# Tuning an antibody against a bacterial DUF2480 protein

The starting design is an antibody Fv that sits on a bacterial DUF2480 family protein mainly through two loops, CDR-H3 and CDR-L3. Every structure and every effect of a mutation here is computed, not measured.

The target, possibly one domain of the full protein: MKTIFLDDFLINGILKEKAFNEKVNKLNWDEFIDKRVLIKGCTNVPVPTWAYLIITARLSQKAKRIYFGEIKRPIEIYNREKSND

The starting design: VH: QVQLVESGGGVVHPGRSLRLSCAASGFTFSNAYMHWVRQAPGKGLEWVAVIFAGDGSKYYGDSVKGRFTISRDNSKNTLYLQMHSLRAEDTAVYYCAKGGDYSPYVNDLDSYFTFDVWGQGTLVTVSS VL: QSVLTQPPSVSEAPRQRVTISCSGSSSDLMDDPINWYQQLPGKAPKLLIYYNNKRPSGVSDRFSGSKSGTSASLAISGLQSEDEADYYCAAFEFGGARLVFGTGTKVTVL

Numbering runs sequentially along each chain and follows no antibody scheme. Antibody residues are marked heavy or light, and all others belong to the target.

CDR-H3 lies along the target's N-terminal strand, where heavy Tyr105, Asn107 and Leu109 pair backbone to backbone with target Phe5, Thr3 and Met1. CDR-L3 covers the target loop around Ile71. Salt bridges join heavy Asp55 to target Lys40, heavy Asp108 to target Lys2, and light Asp32 to target Arg36. Each mutant is built on the current lead and compared with it, beginning with this design.

1. Light Arg98→Met changes a CDR-L3 residue with no lasting hold on the target. For binding, is it an upgrade or a downgrade? Prediction: neither, a sideways move, so the lead stays. The methionine rests on target Ile71 and Lys72, and light Gly96 gains a hydrogen bond to Lys72. Light Phe92 leaves Ile71, however, and light Gly95 loses its backbone bond to Arg73, so gains and losses may cancel.

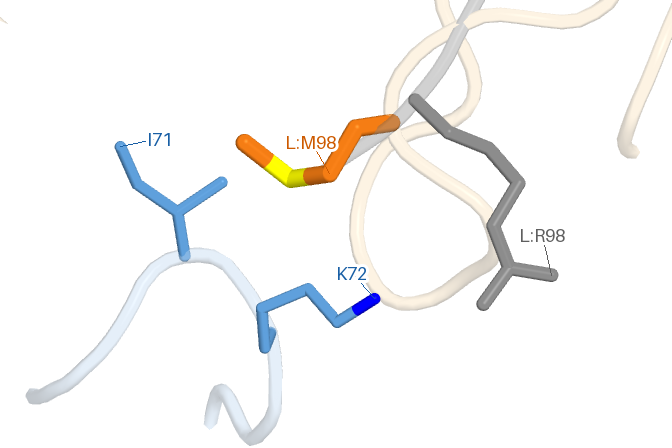
Light Arg98→Met, with the old side chain in gray, the new one in orange, and target Ile71 and Lys72 in blue. Dashes in these pictures mark polar contacts in a single prediction; the text goes by what most predictions agree on, which may be fewer bonds.

2. Heavy Tyr105→Lys replaces a ring lying against target Asp8, Phe9 and Lys23, while light Asp31→Tyr alters a residue that grazes Arg36. Good idea or bad idea for binding? Prediction: bad idea; binding drops sharply. The modelling cannot place this mutant reliably on the target, so there are no new contacts to read. Losing the ring is a plausible cause, though either mutation could contribute.

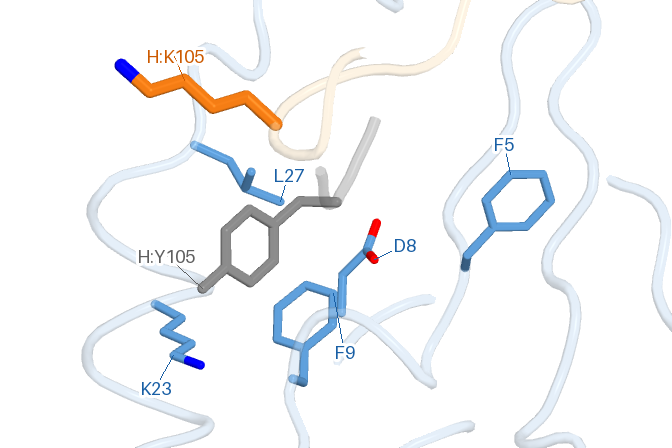
Heavy Tyr105→Lys with target Phe5, Asp8, Phe9, Lys23 and Leu27.

3. Heavy Pro104→Val and light Phe92→Leu replace a proline that brushes target Asp8 and a ring that rests on Ile71. Is affinity enhanced over the current lead? Prediction: no, greatly diminished. The valine settles against Asp8, but the leucine finds no stable partner, and light Phe94 and Gly95 also lose contacts with target Ile71. A loosened CDR-L3, a reshaped CDR-H3 or both may be responsible.

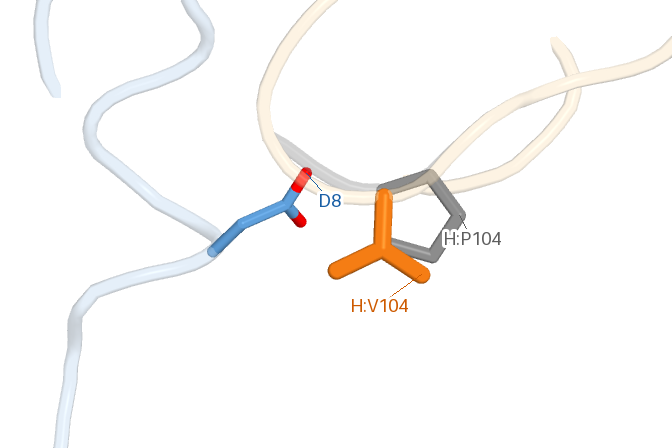
Heavy Pro104→Val beside target Asp8.

4. Light Ala97→Lys lengthens a small side chain tucked against target Ile71 and Lys72. Upgrade or downgrade? Prediction: a downgrade. The lysine keeps only the Lys72 contact, and light Gly95 loses its backbone bonds to Ile71 and Arg73. A long, positive side chain probably sits poorly against this already positive loop.

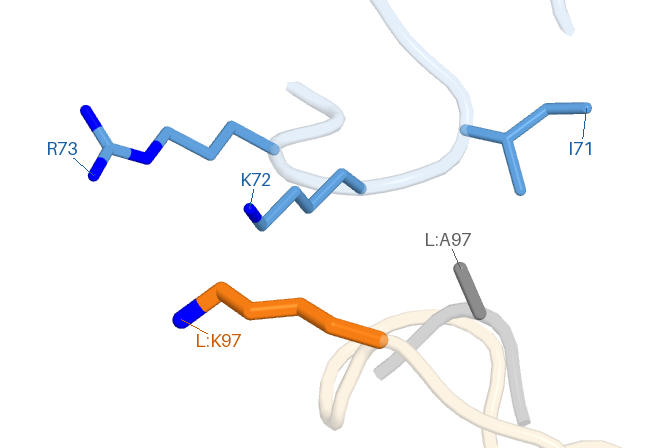
Light Ala97→Lys with target Ile71, Lys72 and Arg73.

5. Heavy Pro104→Asp changes the proline near target Asp8, and heavy Asp108→Ile replaces the salt-bridge partner of Lys2. Is the pair a good idea or a bad one? Prediction: a bad one; binding falls steeply. No dependable bound arrangement emerges. Isoleucine cannot form a salt bridge, and the new acid could repel Asp8, but those remain chemical guesses.

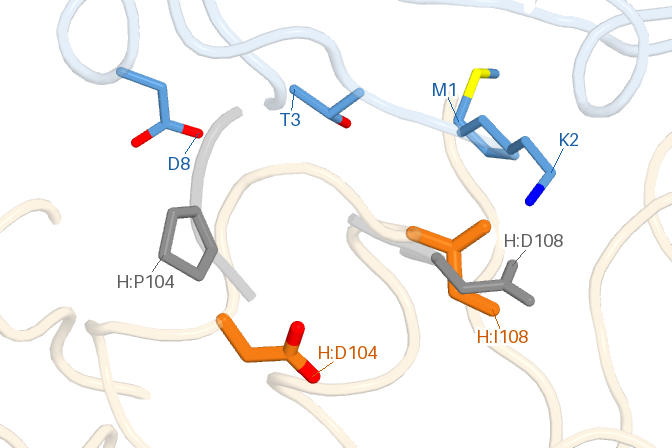
Heavy Pro104→Asp and Asp108→Ile with target Met1, Lys2, Thr3 and Asp8.

6. Light Phe94→Asp swaps out a ring nestled among target Met1, Tyr67, Ile71 and Pro74. Does this mutant bind more tightly than the current lead? Prediction: no, less tightly. The aspartate only skims the target loop from Ile71 to Pro74, and the salt bridge from heavy Asp108 to Lys2 is among the contacts lost elsewhere. This largely nonpolar patch likely suits a broad hydrophobic group better than a small charged one.

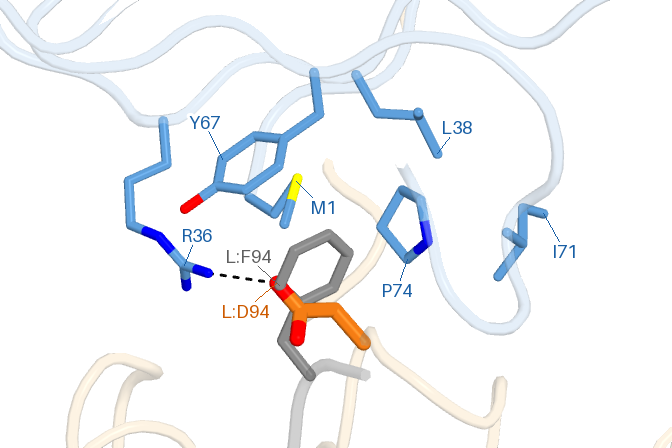
Light Phe94→Asp with target Met1, Arg36, Leu38, Tyr67, Ile71 and Pro74.

7. Heavy Tyr102→Val removes a side chain that leans on target Phe5 and hydrogen-bonds to Asp8, while heavy Tyr105→Gln removes the ring against Asp8, Phe9 and Lys23. Is this an upgrade or a downgrade? Prediction: a large downgrade. The valine has no consistent contact, and the glutamine only grazes Asp8 and Leu27, with the backbone pairing to Phe5 gone. Without these rings, this stretch of CDR-H3 seems to lose its seat.

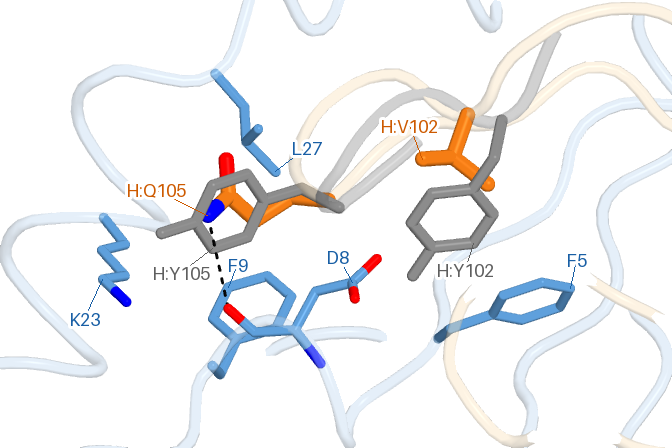
Heavy Tyr102→Val and Tyr105→Gln with target Phe5, Asp8, Phe9, Lys23 and Leu27.

8. Heavy Tyr105→Gln now comes with heavy Tyr112→Trp. The first again replaces the ring on target Asp8, Phe9 and Lys23, and the second enlarges one that just reaches Phe5. Good idea or bad idea? Prediction: bad idea; binding drops. The glutamine keeps the backbone bonds and meets Asp8, Phe9 and Leu27, though not Lys23, while the tryptophan reaches Ile71. The preserved backbone bonds may explain why the loss is milder than in the previous mutant.

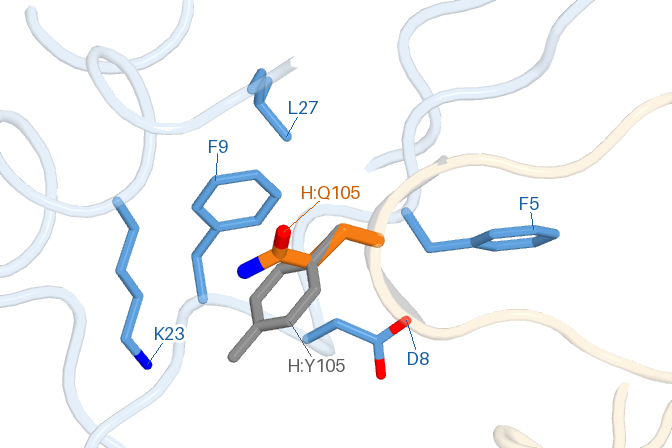
Heavy Tyr105→Gln with target Phe5, Asp8, Phe9, Lys23 and Leu27.

9. Heavy Asn107→Asp puts a charge on a residue that pairs with the backbone of target Thr3 and touches Phe5. Is affinity enhanced? Prediction: yes, enhanced, and this mutant becomes the current lead. The aspartate keeps the Thr3 bond but gives up Phe5, while heavy Pro104 sits more firmly on Asp8. These small shifts do not clearly explain the gain.

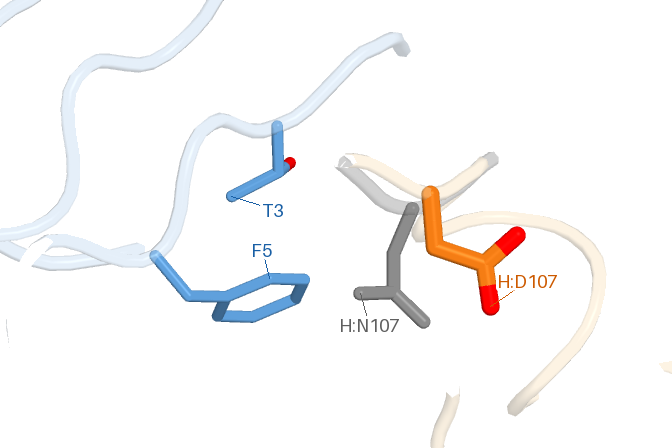
Heavy Asn107→Asp beside target Thr3 and Phe5.

10. Heavy Pro104→Ser changes only the proline, which now rests on target Asp8. For binding, an upgrade or a downgrade? Prediction: a large downgrade. The serine hardly reaches Asp8, although heavy Tyr105 gains a hydrogen bond to Lys23 and heavy Asp107 picks up Phe5. The contacts alone seem insufficient to explain such a loss. Proline restricts the backbone, so it may be holding CDR-H3 in its binding shape.

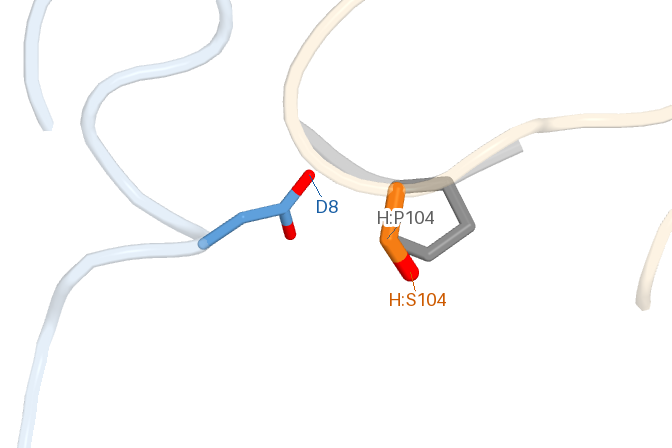
Heavy Pro104→Ser beside target Asp8.

11. Heavy Asp107→Lys reverses the charge of the residue paired with target Thr3, and light Phe94→Val shrinks the side chain spanning Met1, Leu38, Tyr67, Ile71 and Pro74. Good idea or bad idea for binding? Prediction: bad idea; binding weakens. The lysine retains the Thr3 bond, but the valine reaches only Met1 and Arg36, and light Gly95 loses its bond to Ile71. Poorer coverage of the nonpolar patch is a likely factor, though the charge reversal may also matter.

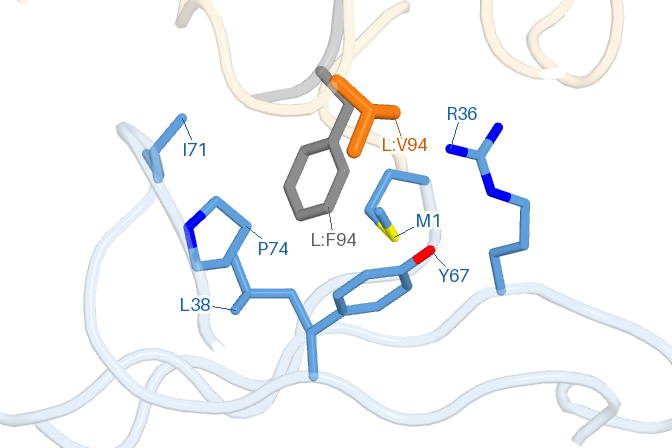
Light Phe94→Val with target Met1, Arg36, Leu38, Tyr67, Ile71 and Pro74.

12. Heavy Tyr59→His alters a CDR-H2 ring lying on target Ile71 and Lys72, and light Tyr51→His alters a CDR-L2 ring that brushes Lys35. Does affinity improve on the current lead? Prediction: no, it is comparable, and neither mutation is kept. Heavy His59 only skims Lys72, and light His51 makes no lasting contact. Both tyrosines appear to add little.

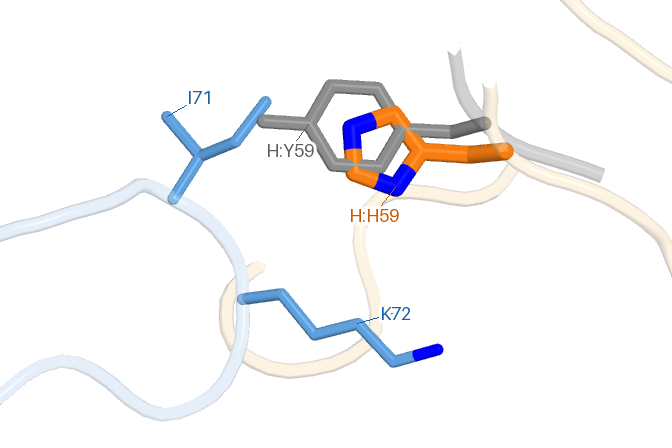
Heavy Tyr59→His beside target Ile71 and Lys72.

13. Heavy Asp107→Gln gives the backbone partner of target Thr3 a longer, neutral side chain. Upgrade or downgrade? Prediction: neither, a sideways move, so the aspartate stays. The glutamine preserves the Thr3 bond and also lies against Phe5. Since a neutral residue does about as well, negative charge is probably not essential here.

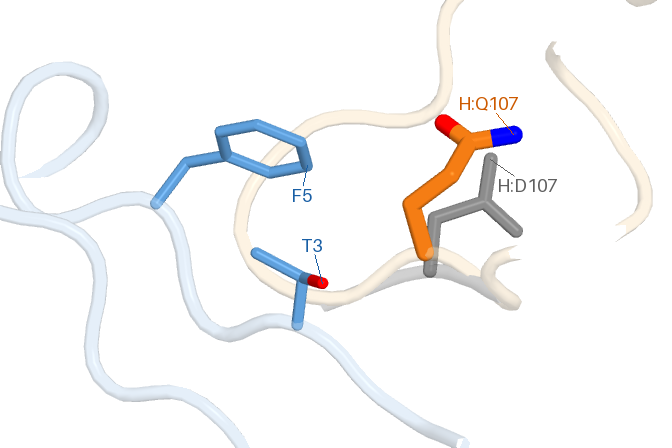
Heavy Asp107→Gln beside target Thr3 and Phe5.

14. Heavy Tyr112→Arg replaces a ring now resting on target Phe5, and light Arg98→Met revisits a residue with no regular partner. Good idea or bad idea? Prediction: good idea; affinity rises, and both mutations join the current lead. The new arginine has no stable target contact, while the methionine covers Ile71 and Lys72. Among other shifts, heavy Phe52 reaches Phe5 and heavy Ser57 hydrogen-bonds to Lys40. The methionine alone makes little difference in the starting design, so the gain may come from the arginine or from the combination.

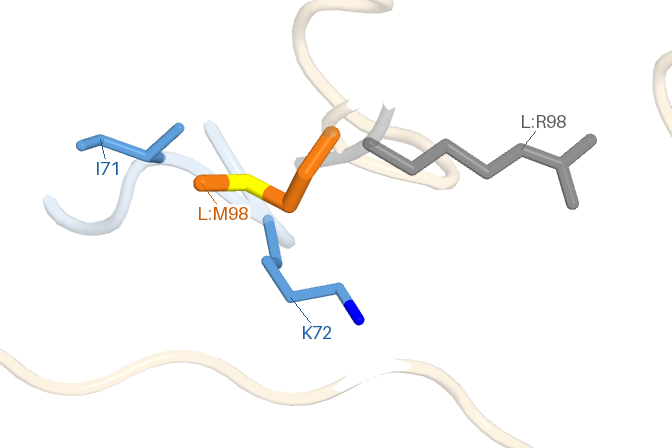
Light Arg98→Met beside target Ile71 and Lys72.

15. Heavy Tyr105→Lys returns on its own, replacing the ring against target Asp8, Phe9 and Lys23. Is affinity enhanced over the current lead? Prediction: no, greatly diminished. The lysine keeps the backbone bonds and the same neighbors, even adding Leu27, so the contact list does not explain the drop. A thin, flexible, charged chain presumably fills this site less well than a flat aromatic ring.

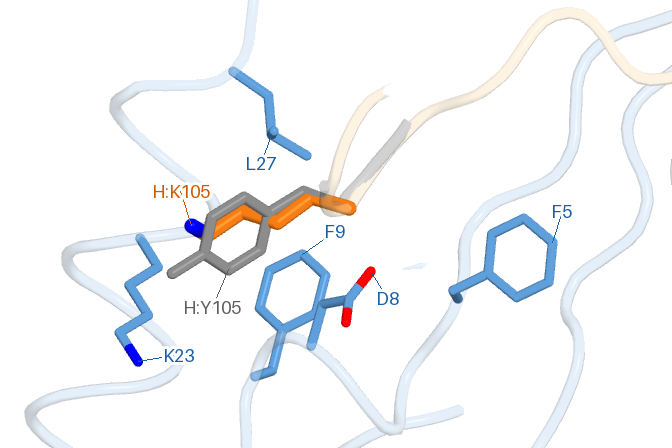
Heavy Tyr105→Lys with target Phe5, Asp8, Phe9, Lys23 and Leu27.

16. Heavy Asp107→Ser trims a residue that pairs with target Thr3 and now touches Phe5, while light Gly95→Met adds a side chain where the backbone bonds to Ile71. Is this an upgrade or a downgrade? Prediction: a downgrade. The serine holds Thr3 but loses Phe5, and the methionine reaches Tyr67 and Pro74 but forfeits the Ile71 bond. Glycine may be what allows that close backbone approach, although the two effects cannot be separated.

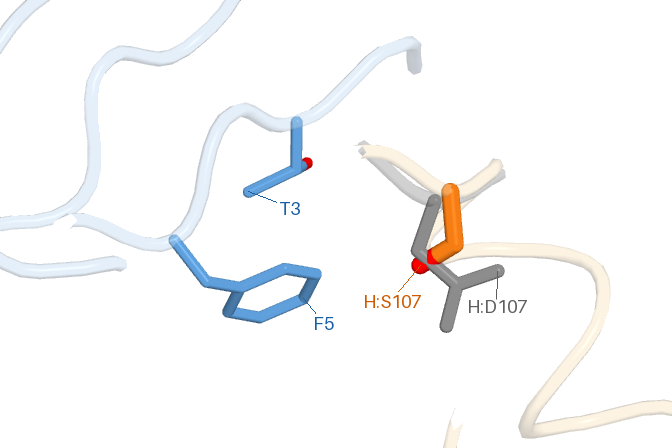
Heavy Asp107→Ser beside target Thr3 and Phe5.

17. Heavy Tyr105→Leu and heavy Val106→Leu change neighbors that cover target Asp8, Phe9 and Lys23 in the first case, and Leu27 and Phe32 in the second. Good idea or bad idea for binding? Prediction: bad idea; binding drops sharply. The backbone bonds survive, but the leucines miss Lys23 and Leu27, and heavy Ser57 lets go of Lys40. Shape seems to matter here beyond simple hydrophobicity.

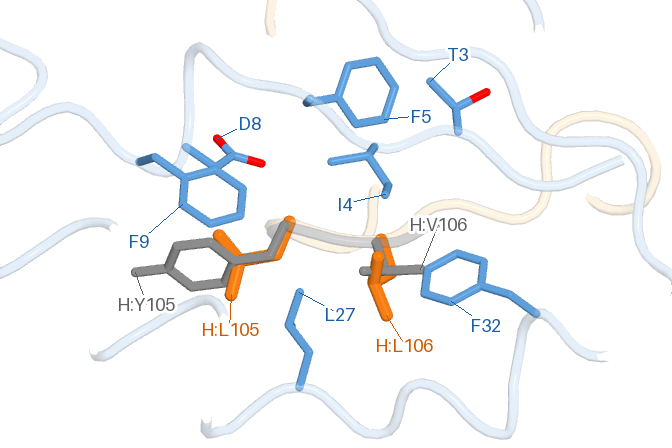
Heavy Tyr105→Leu and Val106→Leu with target residues including Phe5, Asp8, Phe9, Leu27 and Phe32.

18. Heavy Tyr33→His changes a CDR-H1 residue that grazes target Phe5, and heavy Ser57→Glu changes the CDR-H2 residue hydrogen-bonded to Lys40. Does this mutant show enhanced affinity? Prediction: yes, enhanced, and both mutations are kept. The histidine makes no persistent contact. The glutamate takes over the Lys40 salt bridge from heavy Asp55 and lies against Thr43, hydrogen-bonding to it, while heavy Arg112 settles on Phe5. These gains may outweigh the glutamate's closeness to the target's acidic Asp7 and Glu70, but neither mutation is tested alone.

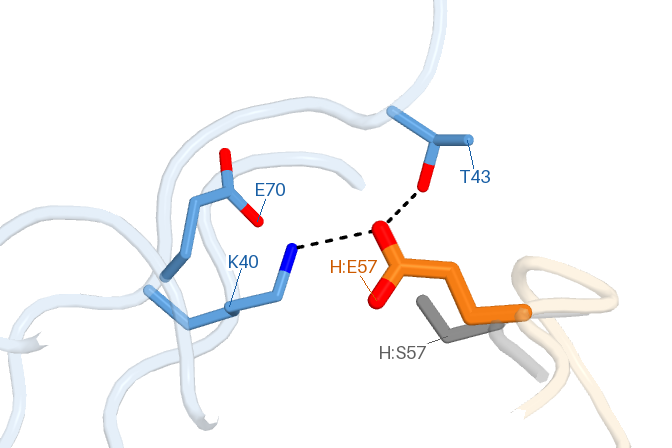
Heavy Ser57→Glu with target Lys40, Thr43 and Glu70.

That mutant is the best design overall, carrying heavy Tyr33→His, Ser57→Glu, Asn107→Asp and Tyr112→Arg along with light Arg98→Met. It is predicted to bind far better than the starting design, and its interface is modelled with confidence.

The final design: VH: QVQLVESGGGVVHPGRSLRLSCAASGFTFSNAHMHWVRQAPGKGLEWVAVIFAGDGEKYYGDSVKGRFTISRDNSKNTLYLQMHSLRAEDTAVYYCAKGGDYSPYVDDLDSRFTFDVWGQGTLVTVSS VL: QSVLTQPPSVSEAPRQRVTISCSGSSSDLMDDPINWYQQLPGKAPKLLIYYNNKRPSGVSDRFSGSKSGTSASLAISGLQSEDEADYYCAAFEFGGAMLVFGTGTKVTVL

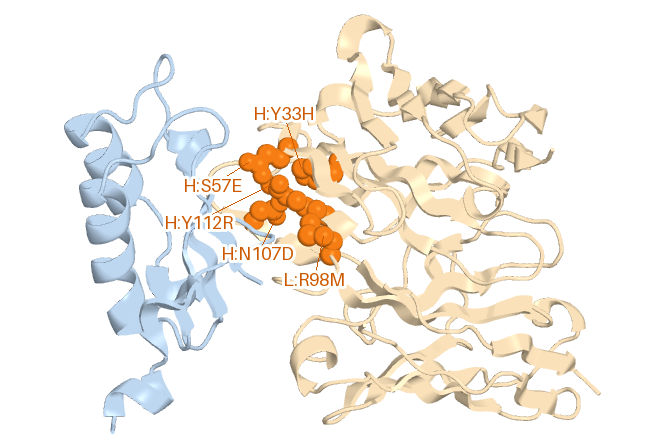
The final complex, with the target in pale blue, the antibody in pale orange, and side chains that differ from the start as orange spheres.

So what does this target want from a binder? The predictions favor a CDR-H3 that pairs its backbone with the target from Met1 to Phe5, with a rigid proline at heavy 104 and a tyrosine ring at heavy 105. Replacing either alone is very costly. Heavy Tyr102, Val106 and Asp108 also look worth keeping, though they are only changed in pairs. At heavy 107, aspartate is favored over asparagine, and glutamine does about as well as aspartate.

On the light chain, the predictions favor a large hydrophobic ring at 94 for the patch around target Met1, Tyr67 and Pro74, and small residues at light 95 and 97 beside the Ile71 loop. Further gains come as pairs: heavy Arg112 with the nonpolar light Met98, and heavy His33 with an acidic heavy Glu57 that reaches target Lys40. They argue against an acid at light 94, a lysine at light 97, and nonaromatic replacements at heavy 105, even ones that appear to touch all the same residues.